# Editing a nanobody against a Streptomyces RidA family protein

Our target was a RidA family protein from an unclassified Streptomyces: MERTAVNPVTWSARWGFDQGVVVGGHTRTLYCSGQTAMSPDGTPQHEGDLGSQLELSLANLEAVLHGAGMSLAHLVRLSVYTTDVDLLMRHYGVLAGRLAAAGVAPPTTTLGVTRLAVEGQLVELEATAVA

The starting nanobody, numbered sequentially along its chain: QVQLVESGGGLVQAGGSLRLSCAASGSFGSILRMGWYRQAPGKQRELVAVIFGSGLTGYADSVEGRSTISSDNAKNTVYLQLSSLKPEDTAVYYCNAKFEDVEDPRTAHEYWGQGTQVTVSS

Structure prediction before any mutation:
Amino acid sequence: MERTAVNPVTWSARWGFDQGVVVGGHTRTLYCSGQTAMSPDGTPQHEGDLGSQLELSLANLEAVLHGAGMSLAHLVRLSVYTTDVDLLMRHYGVLAGRLAAAGVAPPTTTLGVTRLAVEGQLVELEATAVA
Amino acid sequence: QVQLVESGGGLVQAGGSLRLSCAASGSFGSILRMGWYRQAPGKQRELVAVIFGSGLTGYADSVEGRSTISSDNAKNTVYLQLSSLKPEDTAVYYCNAKFEDVEDPRTAHEYWGQGTQVTVSS
Repeated sequence: MERTAVNPVTWSARWGFDQGVVVGGHTRTLYCSGQTAMSPDGTPQHEGDLGSQLELSLANLEAVLHGAGMSLAHLVRLSVYTTDVDLLMRHYGVLAGRLAAAGVAPPTTTLGVTRLAVEGQLVELEATAVA
Repeated sequence: QVQLVESGGGLVQAGGSLRLSCAASGSFGSILRMGWYRQAPGKQRELVAVIFGSGLTGYADSVEGRSTISSDNAKNTVYLQLSSLKPEDTAVYYCNAKFEDVEDPRTAHEYWGQGTQVTVSS
């Protein structure tokens, strides 16, 4: 599998994400559902606490990746949805740091939204991975 | 050629503090990130803390709340302050950095220091 970052501009690398990535020679693509701070039985957790919700959302994303025999190192695309962009950005280093530790800087979009589908959830992670 | 030189390791009593430094020298472009990893005997190397060129910081769960990473970009130096040290923090601590190539900002290079031993006595 070949993987090439595409950065006609460099500012995003200082935030931990590439402008684009070209992948080739992969045989599997995983499309993940949005991951939020849900317990395994589907109960929302950490109401009002975006930092703890981000940590659990990442753990839930990693569980999906693991179920496919993959890890954060296989991410090629990430979308982050939040109801409070300013609060998310105070915690963004957690996300960027975990991705850097996995050796990846997936192209990332971060957006504010009016609300997420489950009441009390403040952040949602949507990812695509390849292998 | 780029070199990363760590300092500040040593023997510390449990509950104590230390400050690690890592200075980068050589020819390189913009700093994309600098940080610290550690490796205890028989374990995999793990992230401790990272600071990005944007100023964003990230910490491993095991050190969150008792560590601070900071940088002095004029000196190309990153610092890690660890407090409330535990015997479990005993490891070789490695500086890691990623810089843009000096001539081609689309290319980046990753570098590792030689490591500095931190030993926390009980």

Every structure and effect here was computed, with predicted complexes assessed at their interface, and nothing was measured.

## G53E + L56V

We began in the binder's CDR2, where Gly53 grazed target Arg14 and Leu56 rested against target Trp15 and Tyr92. Computed binding fell sharply, and no reliable pose emerged. Glutamate may have crowded the site, or the shorter valine may have fallen short of the aromatic rings.

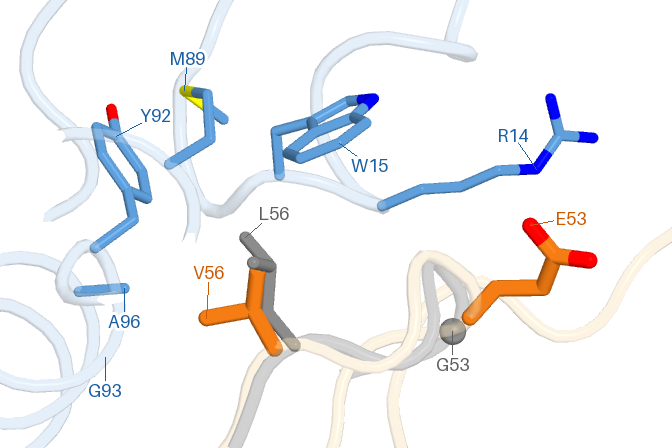
G53E + L56V near target Arg14, Trp15 and Tyr92, with old side chains gray, new ones orange and target residues blue. Each close-up shows one of several predicted models, with close polar atoms joined by dashes; some don't hold up in repeat predictions, and the text doesn't count them.

## G58V + R106Y

Gly58 in CDR2 brushed target Gly93, while Arg106 in CDR3 lay against target Pro8. This pair was predicted to be very harmful. The complex could not be placed with confidence, perhaps because valine needed room that glycine had not.

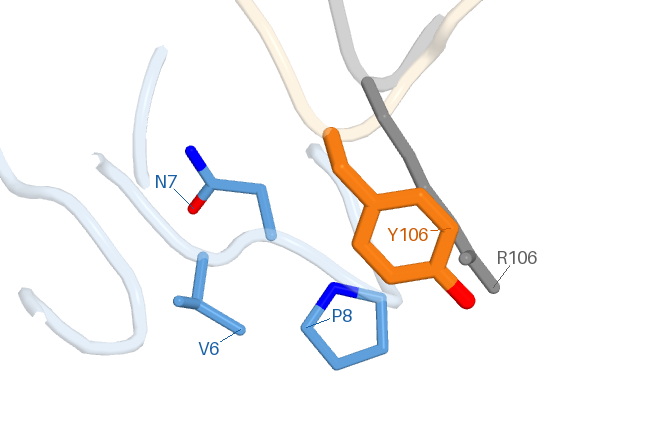
R106Y beside target Val6, Asn7 and Pro8.

## S54T + T107V

Binder Ser54 hydrogen-bonded to the backbone of target Arg14 and contacted Arg14 and Trp15; Thr107 had no steady partner. The design was predicted to bind more tightly and became the working design. Threonine kept the side-chain hydrogen bond while adding a methyl group. Val107 grazed target Thr10, and binder Ala108 settled against it, so either edit could have helped.

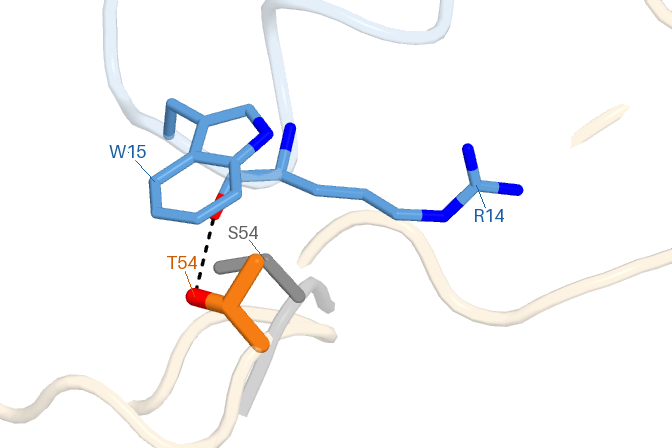
S54T beside target Arg14 and Trp15.

## T54Y + G58S

Now Thr54 held that backbone hydrogen bond, and binder Gly58 lightly touched target Gly97. These edits were expected to reduce affinity greatly, leaving no trustworthy pose. Tyrosine has a hydroxyl too, but probably carried it too far out.

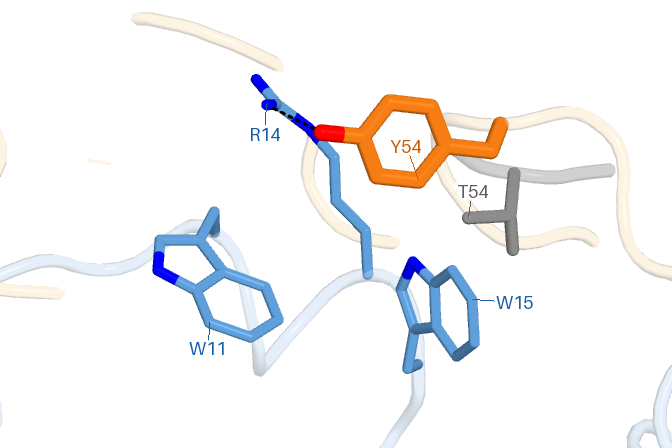
T54Y near target Trp11, Arg14 and Trp15.

## T57H + E100D

Thr57 in CDR2 skimmed target Gly93 and Gly97, and Glu100 in CDR3 formed a salt bridge with target Arg14. Computed binding went up, and both edits were carried forward. Yet His57 only brushed target Gly93 and Val94, and the shorter Asp100 gave up the salt bridge. The contacts did not explain this gain.

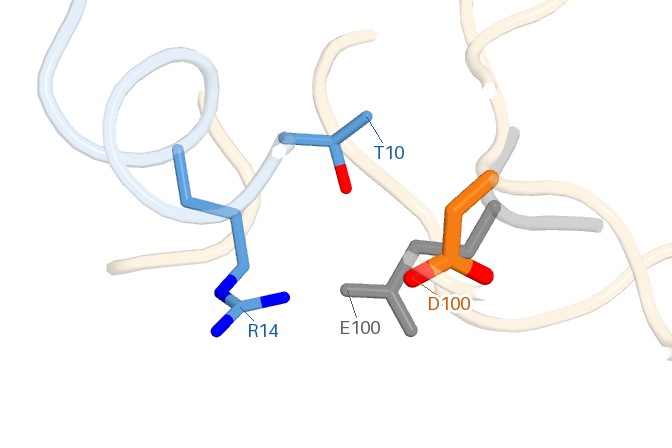
E100D beside target Thr10 and Arg14.

## F52L + T54I

Phe52 in CDR2 lay across target Arg14, Gly16 and Ala96, near Thr54 and its bond to Arg14. The pair was predicted to destabilize the complex severely. Leu52 retained only Gly16, Ile54 bonded through its backbone but had no hydroxyl to offer, and binder Leu56 lost Trp15. Both ring and hydroxyl may have mattered.

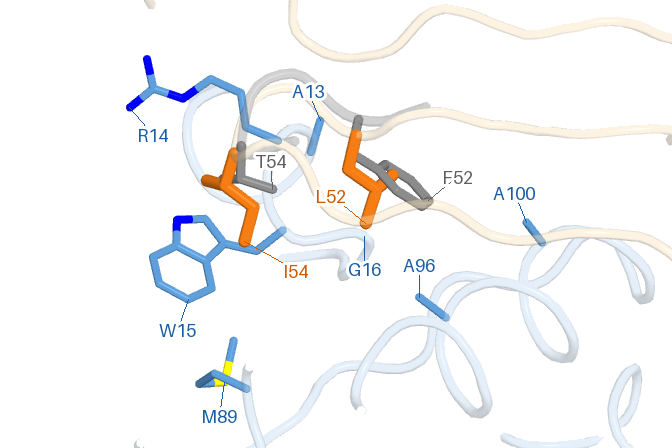
F52L + T54I near target Arg14, Trp15, Gly16 and Ala96.

## I31L + D100Y

Ile31 in CDR1 just reached target Arg14, and Asp100 grazed Thr10 and Arg14. Much weaker binding was predicted. Leu31 did hydrogen-bond to Arg14, and Tyr100 to the Thr10 backbone. But binder Leu32 lost Thr10 and Arg14, and binder Leu47 lost target Ala100, suggesting that the new bonds cost more valuable packing.

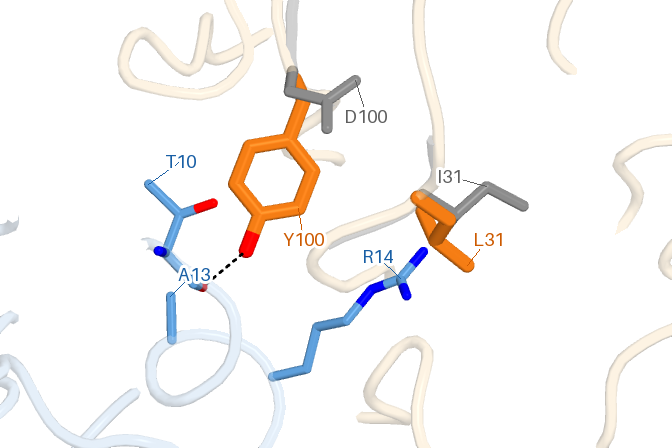
I31L + D100Y near target Thr10, Ala13 and Arg14, with the old binder laid onto the new pose.

## L32D + L56F

Consider two binder leucines: Leu32 in CDR1 covered target Thr10, Ala13 and Arg14, and Leu56 met Trp15 and Tyr92. Replacing them sent computed binding far down, with no dependable pose. Burying aspartate's charge would be costly, and phenylalanine may have been too bulky.

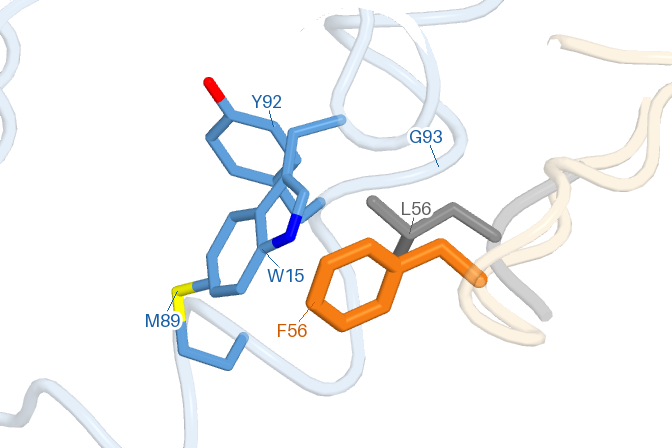
L56F near target Trp15, Met89, Tyr92 and Gly93.

## L56I + K98E

Again Leu56 sat against target Trp15 and Tyr92, while Lys98 in CDR3 made no lasting contact. This combination was expected to enhance affinity, and it joined the working design. Ile56 kept both aromatic partners, and Glu98 brushed target Ala13. Isoleucine may have fitted better, or the charge reversal may have suited nearby target Arg14.

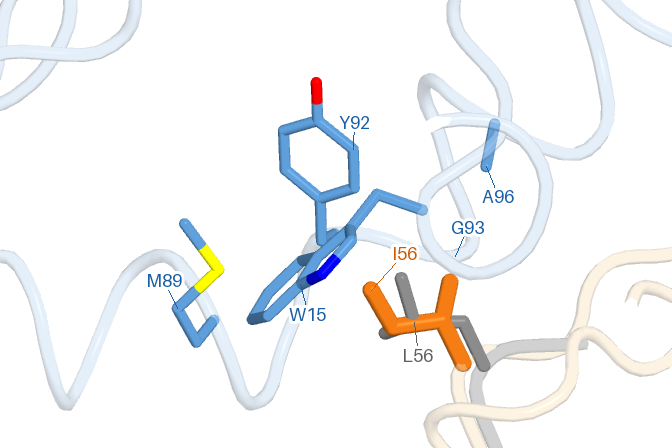
L56I near target Trp15, Tyr92 and Ala96.

## T54R + R106G

Binder Thr54 bonded to target Arg14 through both backbone and side chain, and Arg106 now leaned on target Val9. The edits were predicted to be strongly harmful. Arg54 lost the side-chain bond, and Gly106 only skimmed the target loop. Although Asp100 gained a hydrogen bond to Thr10, Leu32 lost Arg14 and Ala108 lost Thr10, suggesting a looser fit.

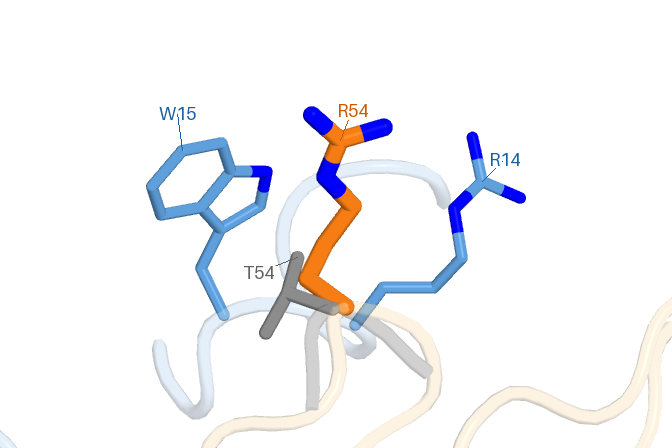
T54R beside target Arg14 and Trp15.

## V50F + A108S

Val50 in CDR2 was in slight contact with target Ala100, and Ala108 in CDR3 rested on Thr10. Computed binding dropped steeply. Ser108 kept Thr10, and Phe50 spread over target Ala96, Gly97 and Ala100. However, Thr54's backbone bond vanished, as did a salt bridge from binder Asp61 to target Arg98. The ring may have wedged the partners apart.

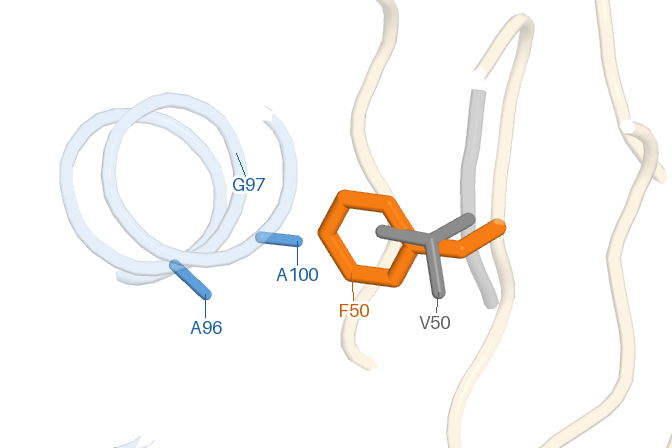
V50F beside target Ala96, Gly97 and Ala100.

## F52W + D100K

Binder Phe52 contacted target Arg14 and Gly16, while Asp100 grazed Thr10. This design was predicted to bind far more weakly, and its pose was uncertain. Tryptophan may have been too large, or lysine repelled by Arg14.

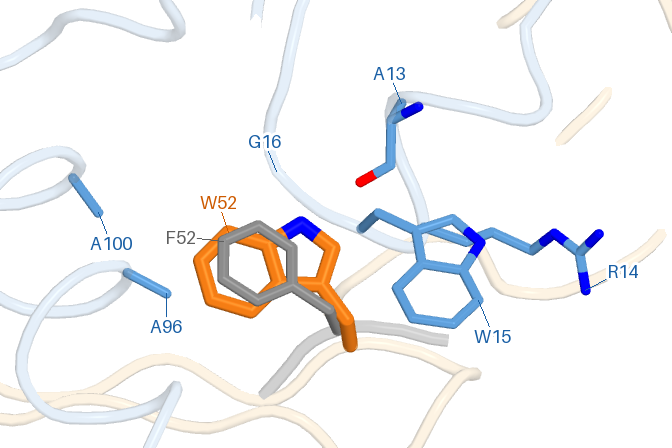
F52W near target Arg14, Gly16 and Ala96, with the variant laid onto the earlier design's pose.

## L32T + F52N

Binder Leu32 and Phe52 both pressed on target Arg14, with Leu32 also covering Thr10 and Ala13. A large loss of affinity was expected, and no convincing pose formed. Smaller, polar side chains probably buried too little of this surface.

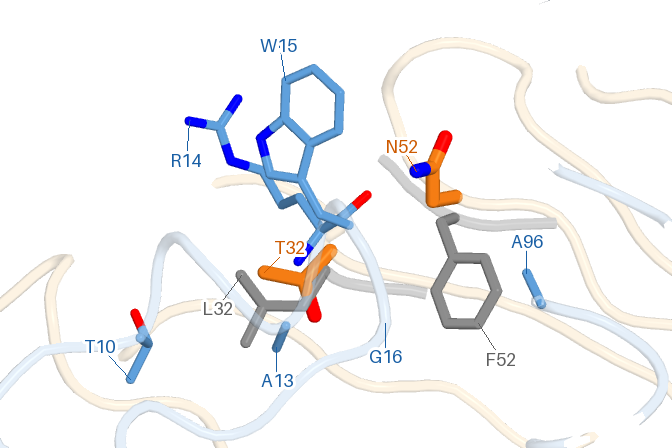
L32T + F52N near target Thr10, Ala13, Arg14 and Gly16, with the variant laid onto the earlier design's pose.

## T54W + E98R

Binder Thr54 sat against target Arg14 and Trp15, and binder Glu98 lightly touched Ala13. These changes were predicted to destabilize the complex greatly, with no reliable placement. Tryptophan removed the hydroxyl and added bulk, while arginine may have brought positive charge too near Arg14.

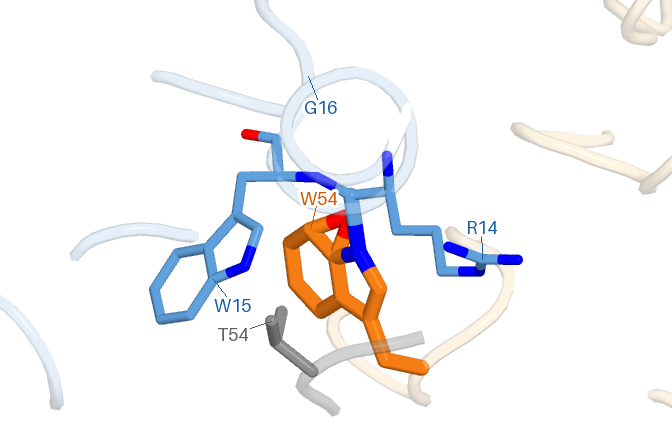
T54W beside target Arg14, Trp15 and Gly16.

## G53S + T54S

Here were two CDR2 neighbours: Gly53 skimmed target Arg14, and Thr54 both bonded to it and packed against it. Computed binding went down. Ser54 kept the hydrogen bonds but lost the Arg14 packing, which Ser53 took up. Phe52 reached Trp15, but Asp61's salt bridge disappeared. Threonine's methyl may have helped seat the loop, or Ser53 may have shifted it.

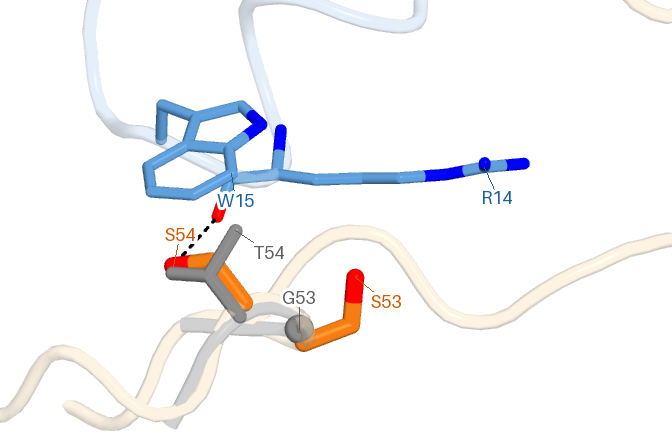
G53S + T54S beside target Arg14 and Trp15.

## L32I + F52I

Binder Leu32 lay over target Thr10, Ala13 and Arg14, and Phe52 over Arg14 and Gly16. Two isoleucines were predicted to be very harmful, yielding no credible pose. Both positions stayed hydrophobic, so shape probably mattered too.

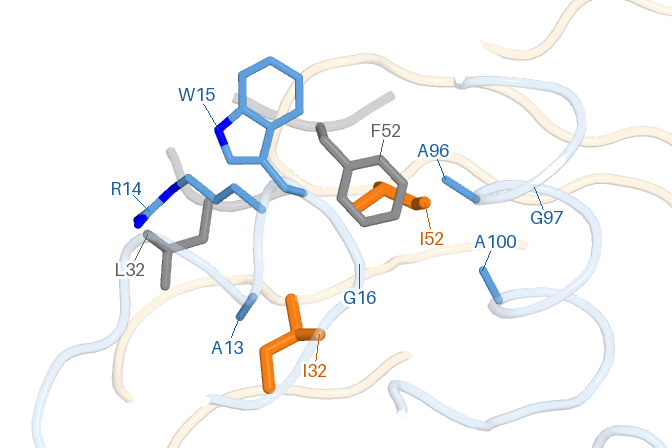
L32I + F52I near target Ala13, Arg14, Gly16 and Ala96.

## T54D + I56N

Binder Thr54 and Ile56 shared target Trp15, with Thr54 also bonding to Arg14 and Ile56 reaching Tyr92. Predicted binding became far weaker, and the pose was unresolved. Aspartate cannot normally donate a hydrogen bond as threonine does, and asparagine was probably too polar for the aromatic patch.

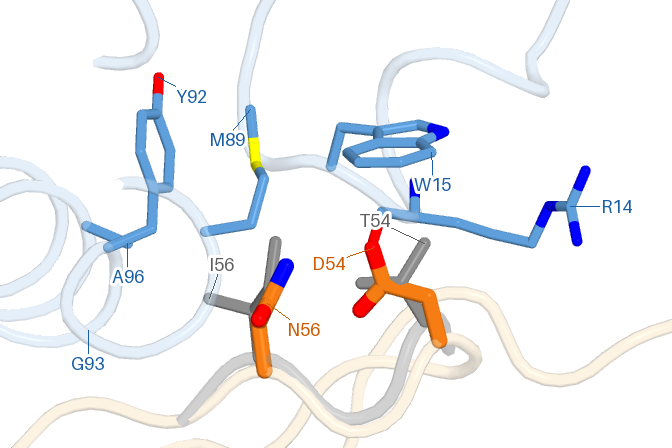
T54D + I56N near target Arg14, Trp15 and Tyr92, with the variant laid onto the earlier design's pose.

## L32D + G53Y

Binder Leu32 covered target Thr10, Ala13 and Arg14, while Gly53 just met Arg14. The pair was expected to reduce affinity drastically, and no dependable complex appeared. Aspartate again replaced hydrophobic packing with charge, and tyrosine may have lacked room.

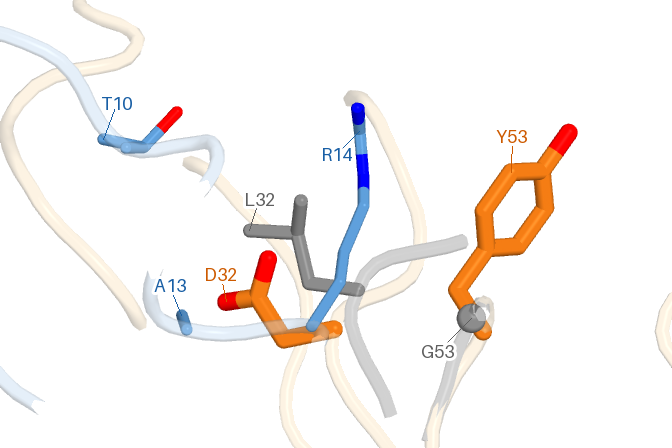
L32D + G53Y near target Thr10, Ala13 and Arg14.

## S54T + L56I + T57H + K98E + E100D + T107V

The best design carried these edits: QVQLVESGGGLVQAGGSLRLSCAASGSFGSILRMGWYRQAPGKQRELVAVIFGTGIHGYADSVEGRSTISSDNAKNTVYLQLSSLKPEDTAVYYCNAEFDDVEDPRVAHEYWGQGTQVTVSS

It was predicted to bind far more tightly than the start, with a confidently modelled interface.

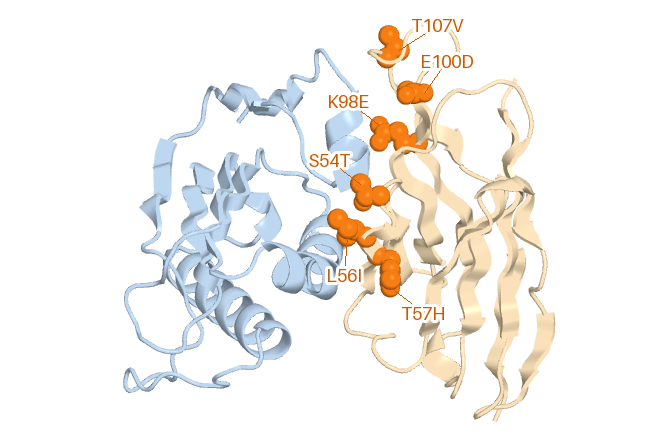
The whole final complex, with the target pale blue, the binder pale orange and changed side chains as orange spheres.

So what did this target want? The predictions favored close packing around its Thr10, Ala13, Arg14, Trp15 and Gly16. On the binder, that meant leucine at 32, phenylalanine at 52, a small hydroxyl side chain at 54, preferably threonine, to bond to the Arg14 backbone, and isoleucine or leucine at 56 against Trp15 and Tyr92.

Around that core, framework Leu47 met target Ala100 and Ala101, and Asp61 paired with target Arg98. In CDR3, Pro105 hydrogen-bonded to target Thr10, Ala108 packed against it, and Arg106 lay on Val9. Acidic residues at binder positions 98 and 100 were favored, though neither needed a salt bridge.

The predictions argued against polar replacements at 32, 52 and 56, bulk or charge at 54, enlarging Val50, Gly53 or Gly58, and new contacts that displaced existing packing. Because edits always came in pairs, each single-position preference remained an inference.